# Swapping nanobody side chains against a Butyricicoccus HPr protein

The target is an HPr family phosphocarrier protein from Butyricicoccus, possibly just one domain of it. Its site combines strands, a helical surface and adjoining loops.

Target sequence: KKEVPIQMITIEHTVSESVFVHAQVAAELTQKIKPLSSTVRLVKDNASVDANSILSIIGMSIKGGDHISFILSGDSEKQDAKTLSAYLSEKL

Starting nanobody: QVQLVETGGGLVQAGGSLRLSCVASGGTFSSYAFGWFRQAPGKERDFVAGITRIGSVTYYQDSVKGRFTISRDNAKNTVYLQMNSLKPEDTAVYYCKAETGPILGDVDSPGVWGRGTLVTVSS

This is the structural model for those sequences.
Amino acid sequence: KKEVPIQMITIEHTVSESVFVHAQVAAELTQKIKPLSSTVRLVKDNASVDANSILSIIGMSIKGGDHISFILSGDSEKQDAKTLSAYLSEKL
Amino acid sequence: QVQLVETGGGLVQAGGSLRLSCVASGGTFSSYAFGWFRQAPGKERDFVAGITRIGSVTYYQDSVKGRFTISRDNAKNTVYLQMNSLKPEDTAVYYCKAETGPILGDVDSPGVWGRGTLVTVSS
Repeated sequence: KKEVPIQMITIEHTVSESVFVHAQVAAELTQKIKPLSSTVRLVKDNASVDANSILSIIGMSIKGGDHISFILSGDSEKQDAKTLSAYLSEKL
Repeated sequence: QVQLVETGGGLVQAGGSLRLSCVASGGTFSSYAFGWFRQAPGKERDFVAGITRIGSVTYYQDSVKGRFTISRDNAKNTVYLQMNSLKPEDTAVYYCKAETGPILGDVDSPGVWGRGTLVTVSS
């Protein structure tokens, strides 16, 4: 039994009604995620994609009112979750 | 304010199964995400499994993946933890947590805790 806790942190977010995630919004989101040390996956419904993939994010067809989740894994996952959650509440 | 009561703990042989229930009262059940956490003797409380408000996303600590399943039944205001292939290292007090913020699966995030239910796995 190892003392290396591997914990995933999840952010649950409801997209603002005024938002549609097209190419520019997807690019901005990936720019926010790219400097995080955590691996980040984006989940909508039963689909999960790499949150660093602009094309995959566009393909999710995220719009206002949608419920999405981000799953973070890594040594800095708690801090990265706070950073990403603040961005989401402000911009998405 | 929501109140949580865990049941289903007990003594079980290694390799066995238990199903924990967390019944929520007060508040609006669908407005919460939930997590199961556990605290072994002499250890800090650690995350085990979580489920989002919509219930479409579940996530697990690596040591329990494939063995434990979290689920929720909004009609019964209940969260479950199905624990299979139990090992002595799973021995702990298990706590249900109603998550009130957007960050889930963190002991320190805001939320409400149940009183816990003891699971003992004998070898």

Numbering runs sequentially along each chain, with no antibody scheme. All structures here are computer models, so every binding outcome is a prediction rather than a measurement.

On the target, the strands contribute I9 through E12, V43, H67, S69 and I71, the helical surface K78, A81, K82 and S85, and the loops I6, M8 and D45. The nanobody approaches mainly with CDR2 and CDR3. Every swap is in the nanobody, and each candidate is built on and compared with the best design so far.

## I to R at position 54, S to G at 56, V to P at 107

This candidate is expected to be a stronger binder, and all three swaps carry forward. In CDR2, R54 rests on target H67 as isoleucine did and adds a hydrogen bond to it. G56 gives up serine's faint contact with target D45 and N46, while CDR3 position 107 has no lasting contact either way. The hydrogen bond may help, but so might glycine and proline, by changing loop shape.

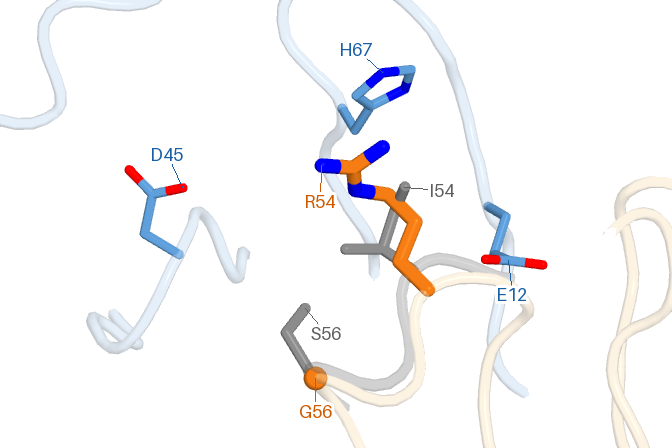
I to R at 54 and S to G at 56 near target E12, D45 and H67, with old side chains gray, new ones orange and target residues blue. Each close-up shows one of several predicted models, with close polar atoms joined by dashes; a bond that most other predictions lack is treated as absent in the text.

## V to R at position 57, L to Y at 104

Predicted affinity decreases. In CDR2, V57 only grazes target V43, S69 and I71, whereas R57 lies against V43, and binder Y59 now reaches target I71. In CDR3, Y104 keeps leucine's backbone hydrogen bond to target T10 and its packing on T10 and E12. These contacts don't explain the decline, though a charge beside hydrophobic V43 could be costly.

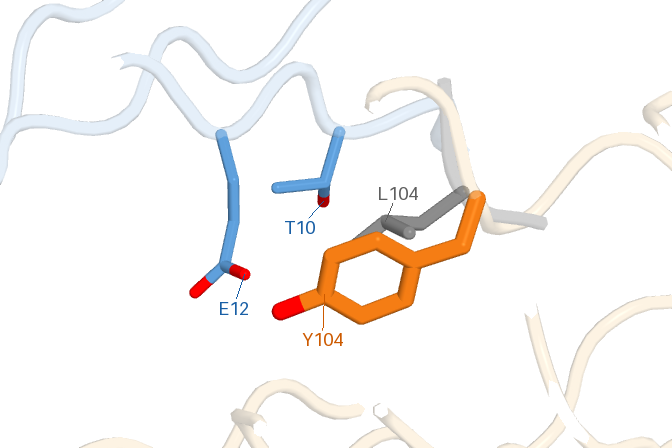
L to Y at 104, with target T10 and E12.

## V to Q at position 57, L to N at 104

The pair is predicted to be severely damaging, and the model finds no reliable binding arrangement. Both swaps replace hydrocarbon side chains with polar amides. Asparagine may cover target T10 and E12 poorly, but its effect can't be separated from glutamine's.

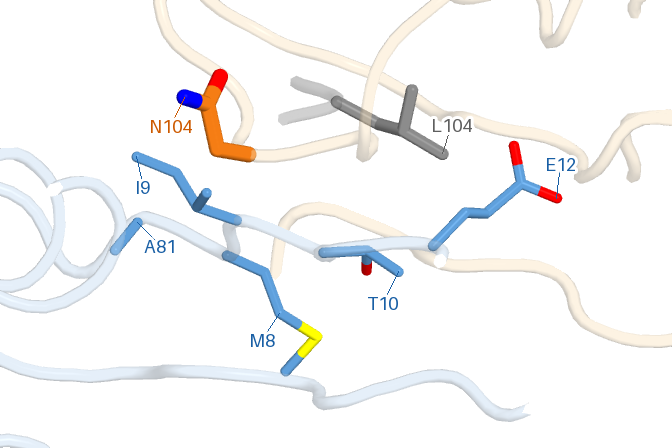
L to N at 104, overlaid on the earlier pose near target T10 and E12.

## Y to R at position 59, I to V at 103

A weaker binder is expected. CDR2 position 59 trades contact with target T10 for M8 and I71. In CDR3, I103 sits against target A81, K82 and S85, but the shorter valine merely brushes I9, T10 and I11. Binder L104 also loses its packing on target E12. Letting go of the helix is a plausible cause.

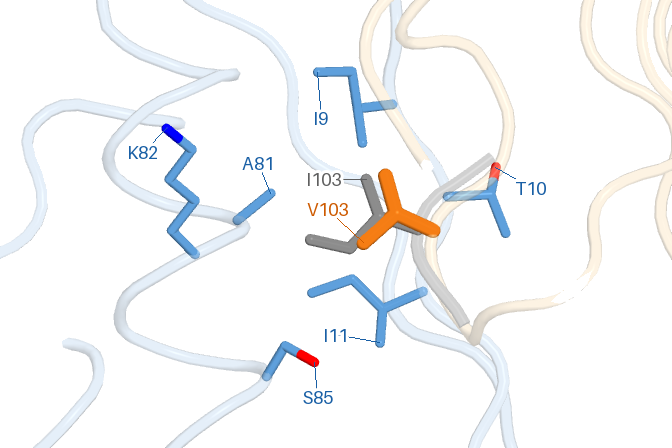
I to V at 103, with target I9 through I11, A81, K82 and S85.

## T to S at position 52, L to Y at 104, G to R at 105

Predicted affinity decreases sharply, and the nanobody's placement becomes uncertain. Serine removes a methyl group from CDR2's T52, which leans on target E12. Arginine adds bulk where G105 skims target M8 and I9. Since Y104 has already appeared in an intact complex, it is unlikely to be solely responsible.

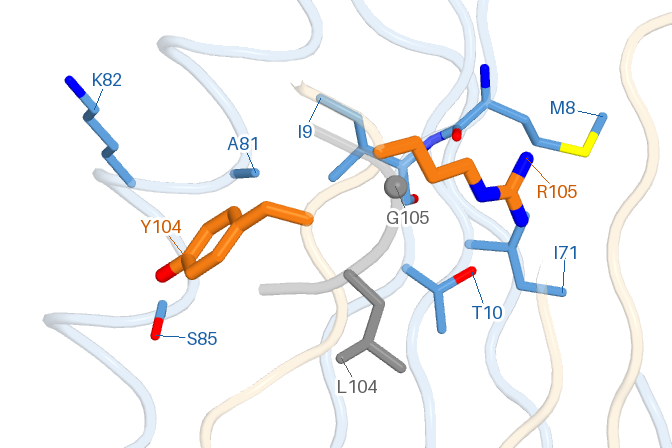
L to Y at 104 and G to R at 105, overlaid on the earlier pose near target M8, I9 and T10.

## A to H at position 33, L to Y at 104

This candidate is expected to be a much weaker binder, with no trustworthy modeled complex. A33 in CDR1 just reaches target E12, which position 104 also contacts. Two new rings around one glutamate might crowd each other.

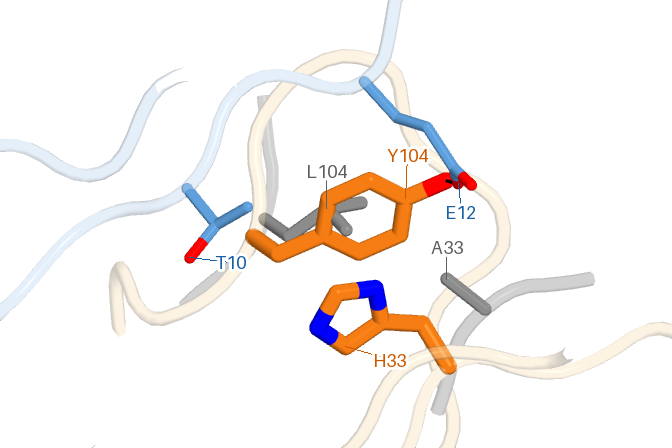
L to Y at 104 and A to H at 33, with target T10 and E12.

## T to Q at position 52, D to K at 106, D to Q at 108

Together these are predicted to be very damaging, and the model cannot settle on a pose. In the best design so far, CDR3's D106 and D108 both form salt bridges with target K78, and D106 also touches target I9. The swaps remove both acids and put a positive charge near that lysine, which probably repels it. Q52 also adds length beside target E12.

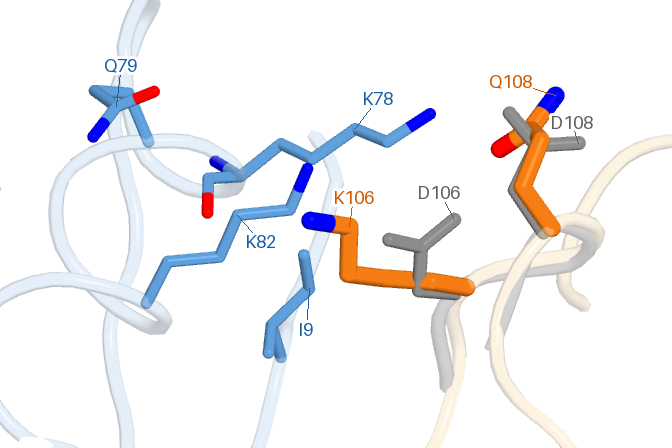
D to K at 106 and D to Q at 108, overlaid on the earlier pose near target I9 and K78.

## L to Q at position 104, D to W at 106

A large decrease in affinity is predicted, with no dependable complex to inspect. Glutamine replaces leucine's hydrophobic cover over target T10 and E12, while tryptophan cannot form aspartate's salt bridge with target K78. Either could matter.

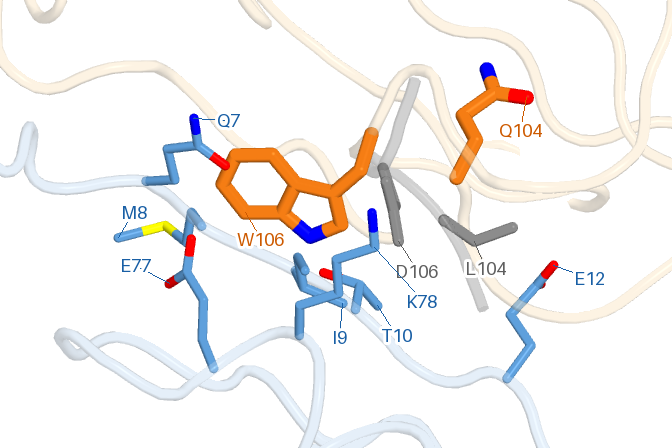
D to W at 106 and L to Q at 104, overlaid on the earlier pose near target I9, T10, E12 and K78.

## I to Y at position 103, D to E at 106

The expected result is a far weaker binder whose position is unresolved. Keeping a negative charge at 106 is evidently not enough. Tyrosine may be too large for isoleucine's place against the target helix, or glutamate's extra length may fit poorly.

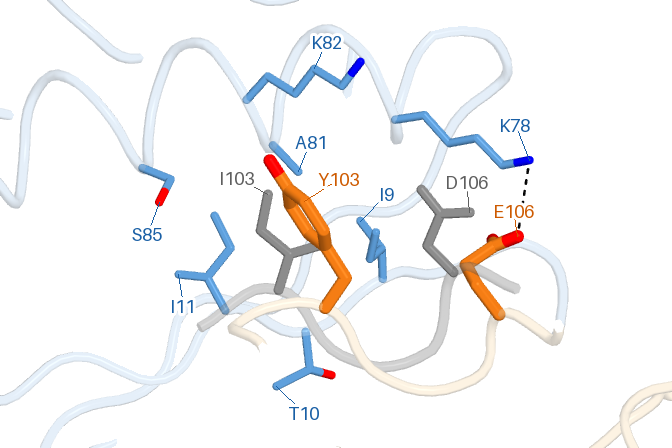
I to Y at 103 and D to E at 106, with target K78, A81, K82 and S85.

## R to A at position 53, D to Q at 106

Predicted affinity decreases steeply, and no convincing pose emerges. R53 in CDR2 holds target E12 through a salt bridge, packing and a backbone hydrogen bond. Alanine removes the charge and most of the side chain, while Q106 gives up a second salt bridge, to target K78.

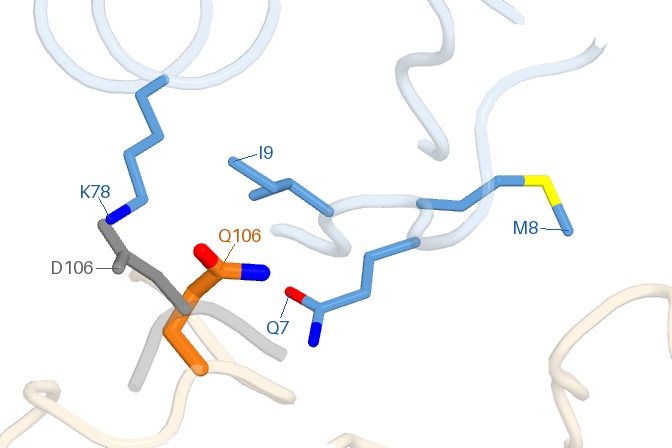
D to Q at 106, with target Q7, M8, I9 and K78.

## P to M at position 102, L to V at 104, D to G at 106

These CDR3 swaps are predicted to be highly damaging, leaving the binding mode undefined. P102 and L104 make backbone hydrogen bonds with target E12 and T10, respectively. Losing a rigid proline and gaining a flexible glycine may loosen the loop that aligns those bonds, and valine offers less packing surface.

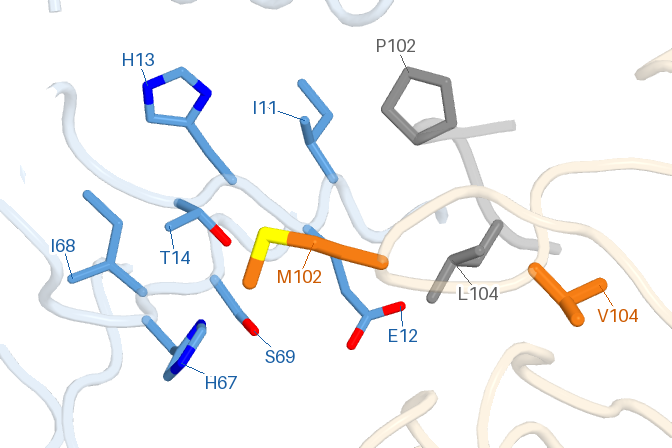
P to M at 102 and L to V at 104, overlaid on the earlier pose near target I11, E12 and H67.

## Y to T at position 59, L to W at 104

This candidate is expected to be a much stronger binder and becomes the best design so far. W104 preserves the backbone bond to target T10 and the packing on T10 and E12, then adds a hydrogen bond to E12. Tryptophan suits such a spot, combining a broad ring with an NH donor. T59 leaves target T10 for M8 and I71, possibly making room for the ring, so the credit belongs to the pair.

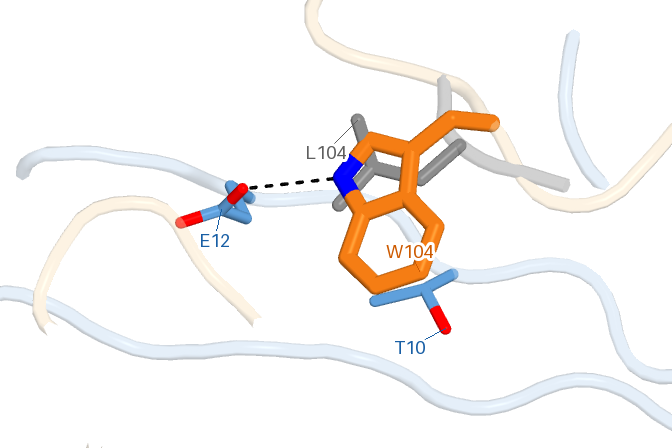
L to W at 104, with target T10 and E12.

## I to S at position 103, D to Q at 106

Predicted affinity decreases greatly despite new hydrogen bonds. S103 bonds to target S85 but loses isoleucine's packing along the helix. Q106 still touches target I9 and K78, exchanging the salt bridge for a hydrogen bond to target E77. Small polar contacts seem poor compensation for what is removed.

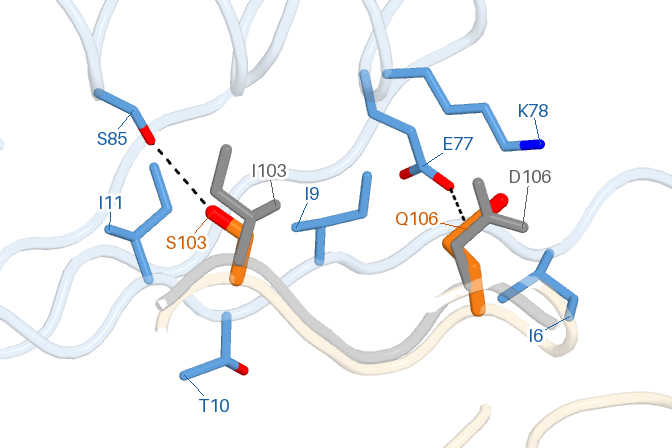
D to Q at 106 and I to S at 103, with target E77, K78 and S85.

## T to H at position 52, D to V at 106

The combination is predicted to be strongly damaging. H52 still meets target E12, V106 contacts target Q7, I9 and K78, and binder I103 gains target I9 and I11. The salt bridge from 106 is gone, but the contacts alone don't account for so large a drop.

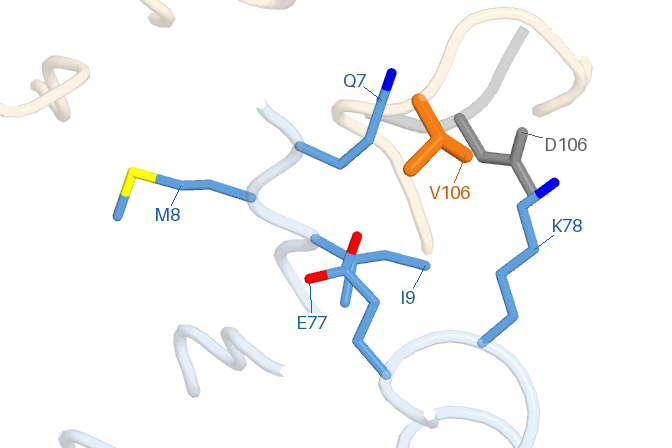
D to V at 106, with target Q7, I9 and K78.

## R to L at position 54, I to M at 103, D to W at 106

This is expected to be a weaker binder. L54 stays on target H67, and M103 keeps the helix contacts while adding target I11. W106 lies against target I9 and K78, but neither 106 nor binder D108 now forms a salt bridge with that lysine. That loss may contribute, as may methionine's flexibility.

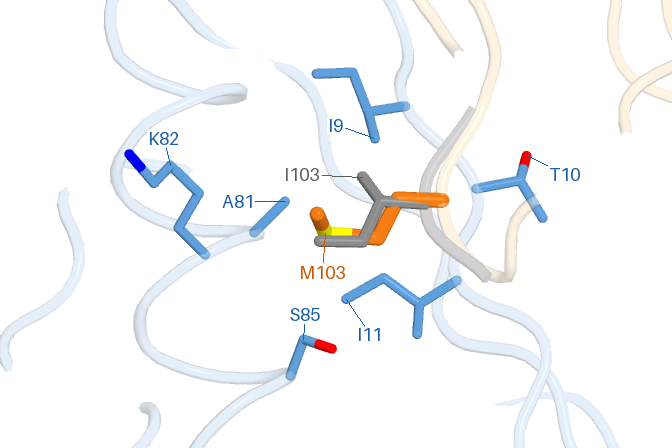
I to M at 103, with target I11, A81, K82 and S85.

## R to L at position 54, I to Q at 103

Affinity is predicted to decrease drastically, and the model no longer places the nanobody reliably. L54 is compatible with a defined complex in the previous candidate, so suspicion falls on Q103, a polar amide where isoleucine covers target A81, K82 and S85.

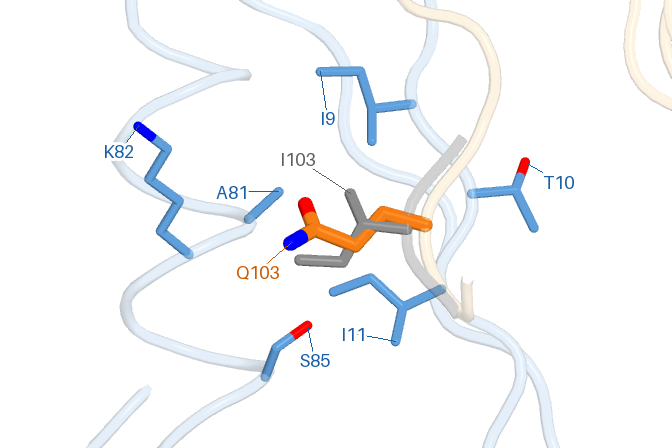
I to Q at 103, with target A81, K82 and S85.

## W to I at position 104, G to N at 105

Predicted affinity decreases. I104 retains the backbone bond and packing with target T10 but loses both interactions with target E12. N105 settles against target I9 as binder D106 leaves it, and framework F47 picks up target Q7. The result fits the idea that tryptophan's reach to E12 is valuable.

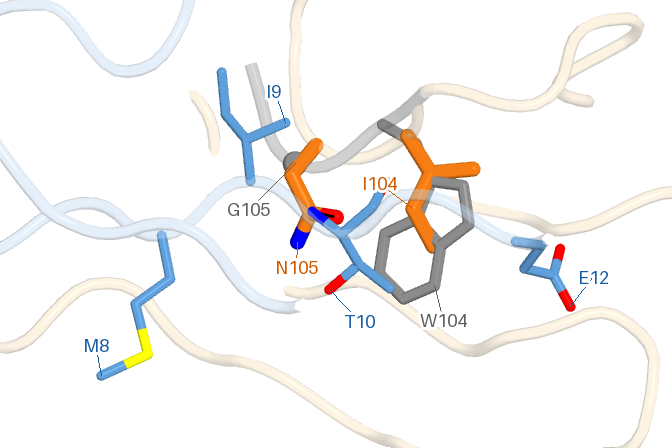
W to I at 104 and G to N at 105, with target I9, T10 and E12.

## R to L at position 53, R to Q at 54, D to L at 106

A far weaker binder is expected, with no credible pose. The swaps remove R53's salt bridge to target E12 and D106's to target K78, and alter the side chain on target H67. As with A53, the simultaneous change at 106 prevents blaming position 53 alone.

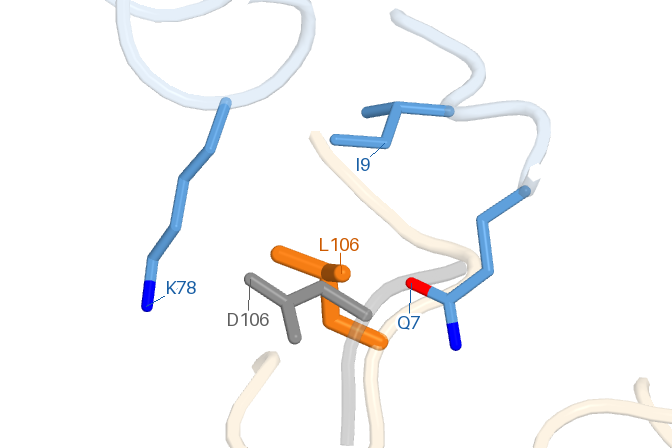
D to L at 106, with target Q7, I9 and K78.

## R to Y at position 54, D to Y at 106

The pair is predicted to be advantageous, and both swaps are kept. Y54 rests against target H67, while Y106 packs against target I9 and K78 without a salt bridge. An acid at 106 is therefore dispensable here. Tyrosine rings may complement the histidine and the lysine's hydrocarbon stem, though the contacts don't reveal which swap helps or why the W106 candidates fare worse.

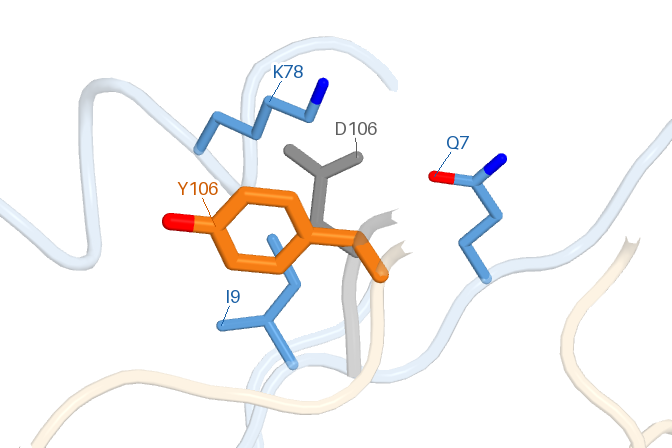
D to Y at 106, with target Q7, I9 and K78.

## The overall best design

That last candidate is the overall best, with a confidently modeled interface and predicted affinity far above the starting nanobody's. It carries Y54, G56, T59, W104, Y106 and P107.

Final sequence: QVQLVETGGGLVQAGGSLRLSCVASGGTFSSYAFGWFRQAPGKERDFVAGITRYGGVTTYQDSVKGRFTISRDNAKNTVYLQMNSLKPEDTAVYYCKAETGPIWGYPDSPGVWGRGTLVTVSS

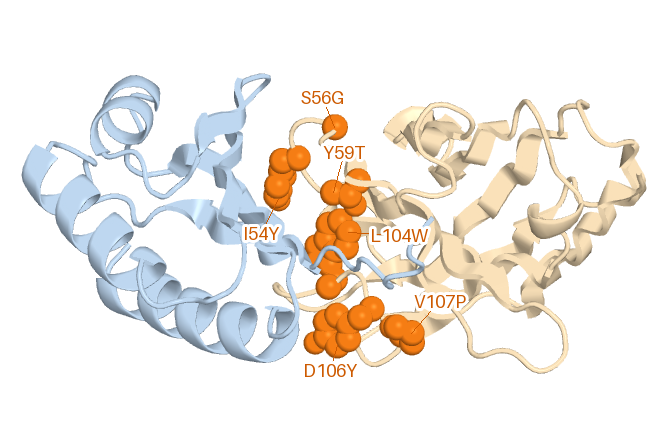
The final complex, with the target pale blue, the binder pale orange and side chains that differ from the start as orange spheres.

## What this target wants from a binder

The predictions favor a binder centered on target T10 and E12. Binder P102 and W104 pair with that strand's backbone, tryptophan adds broad packing and a hydrogen bond to E12, and T52 and positively charged R53 hold the same glutamate.

Around this center, they favor branched, hydrophobic I103 against the target helix, tyrosine at 54 on target H67, and tyrosine at 106 on target I9 and K78. Compact V57 and T59 cover target V43 and I71.

The models argue against shrinking 103 or making it polar, putting amides or small side chains at 104, removing R53, adding bulk at 33 or 52, and facing target K78 with positive charge. At 106, only tyrosine appears in a candidate that improves on aspartate. Because every candidate combines swaps, these preferences remain inferences about individual positions.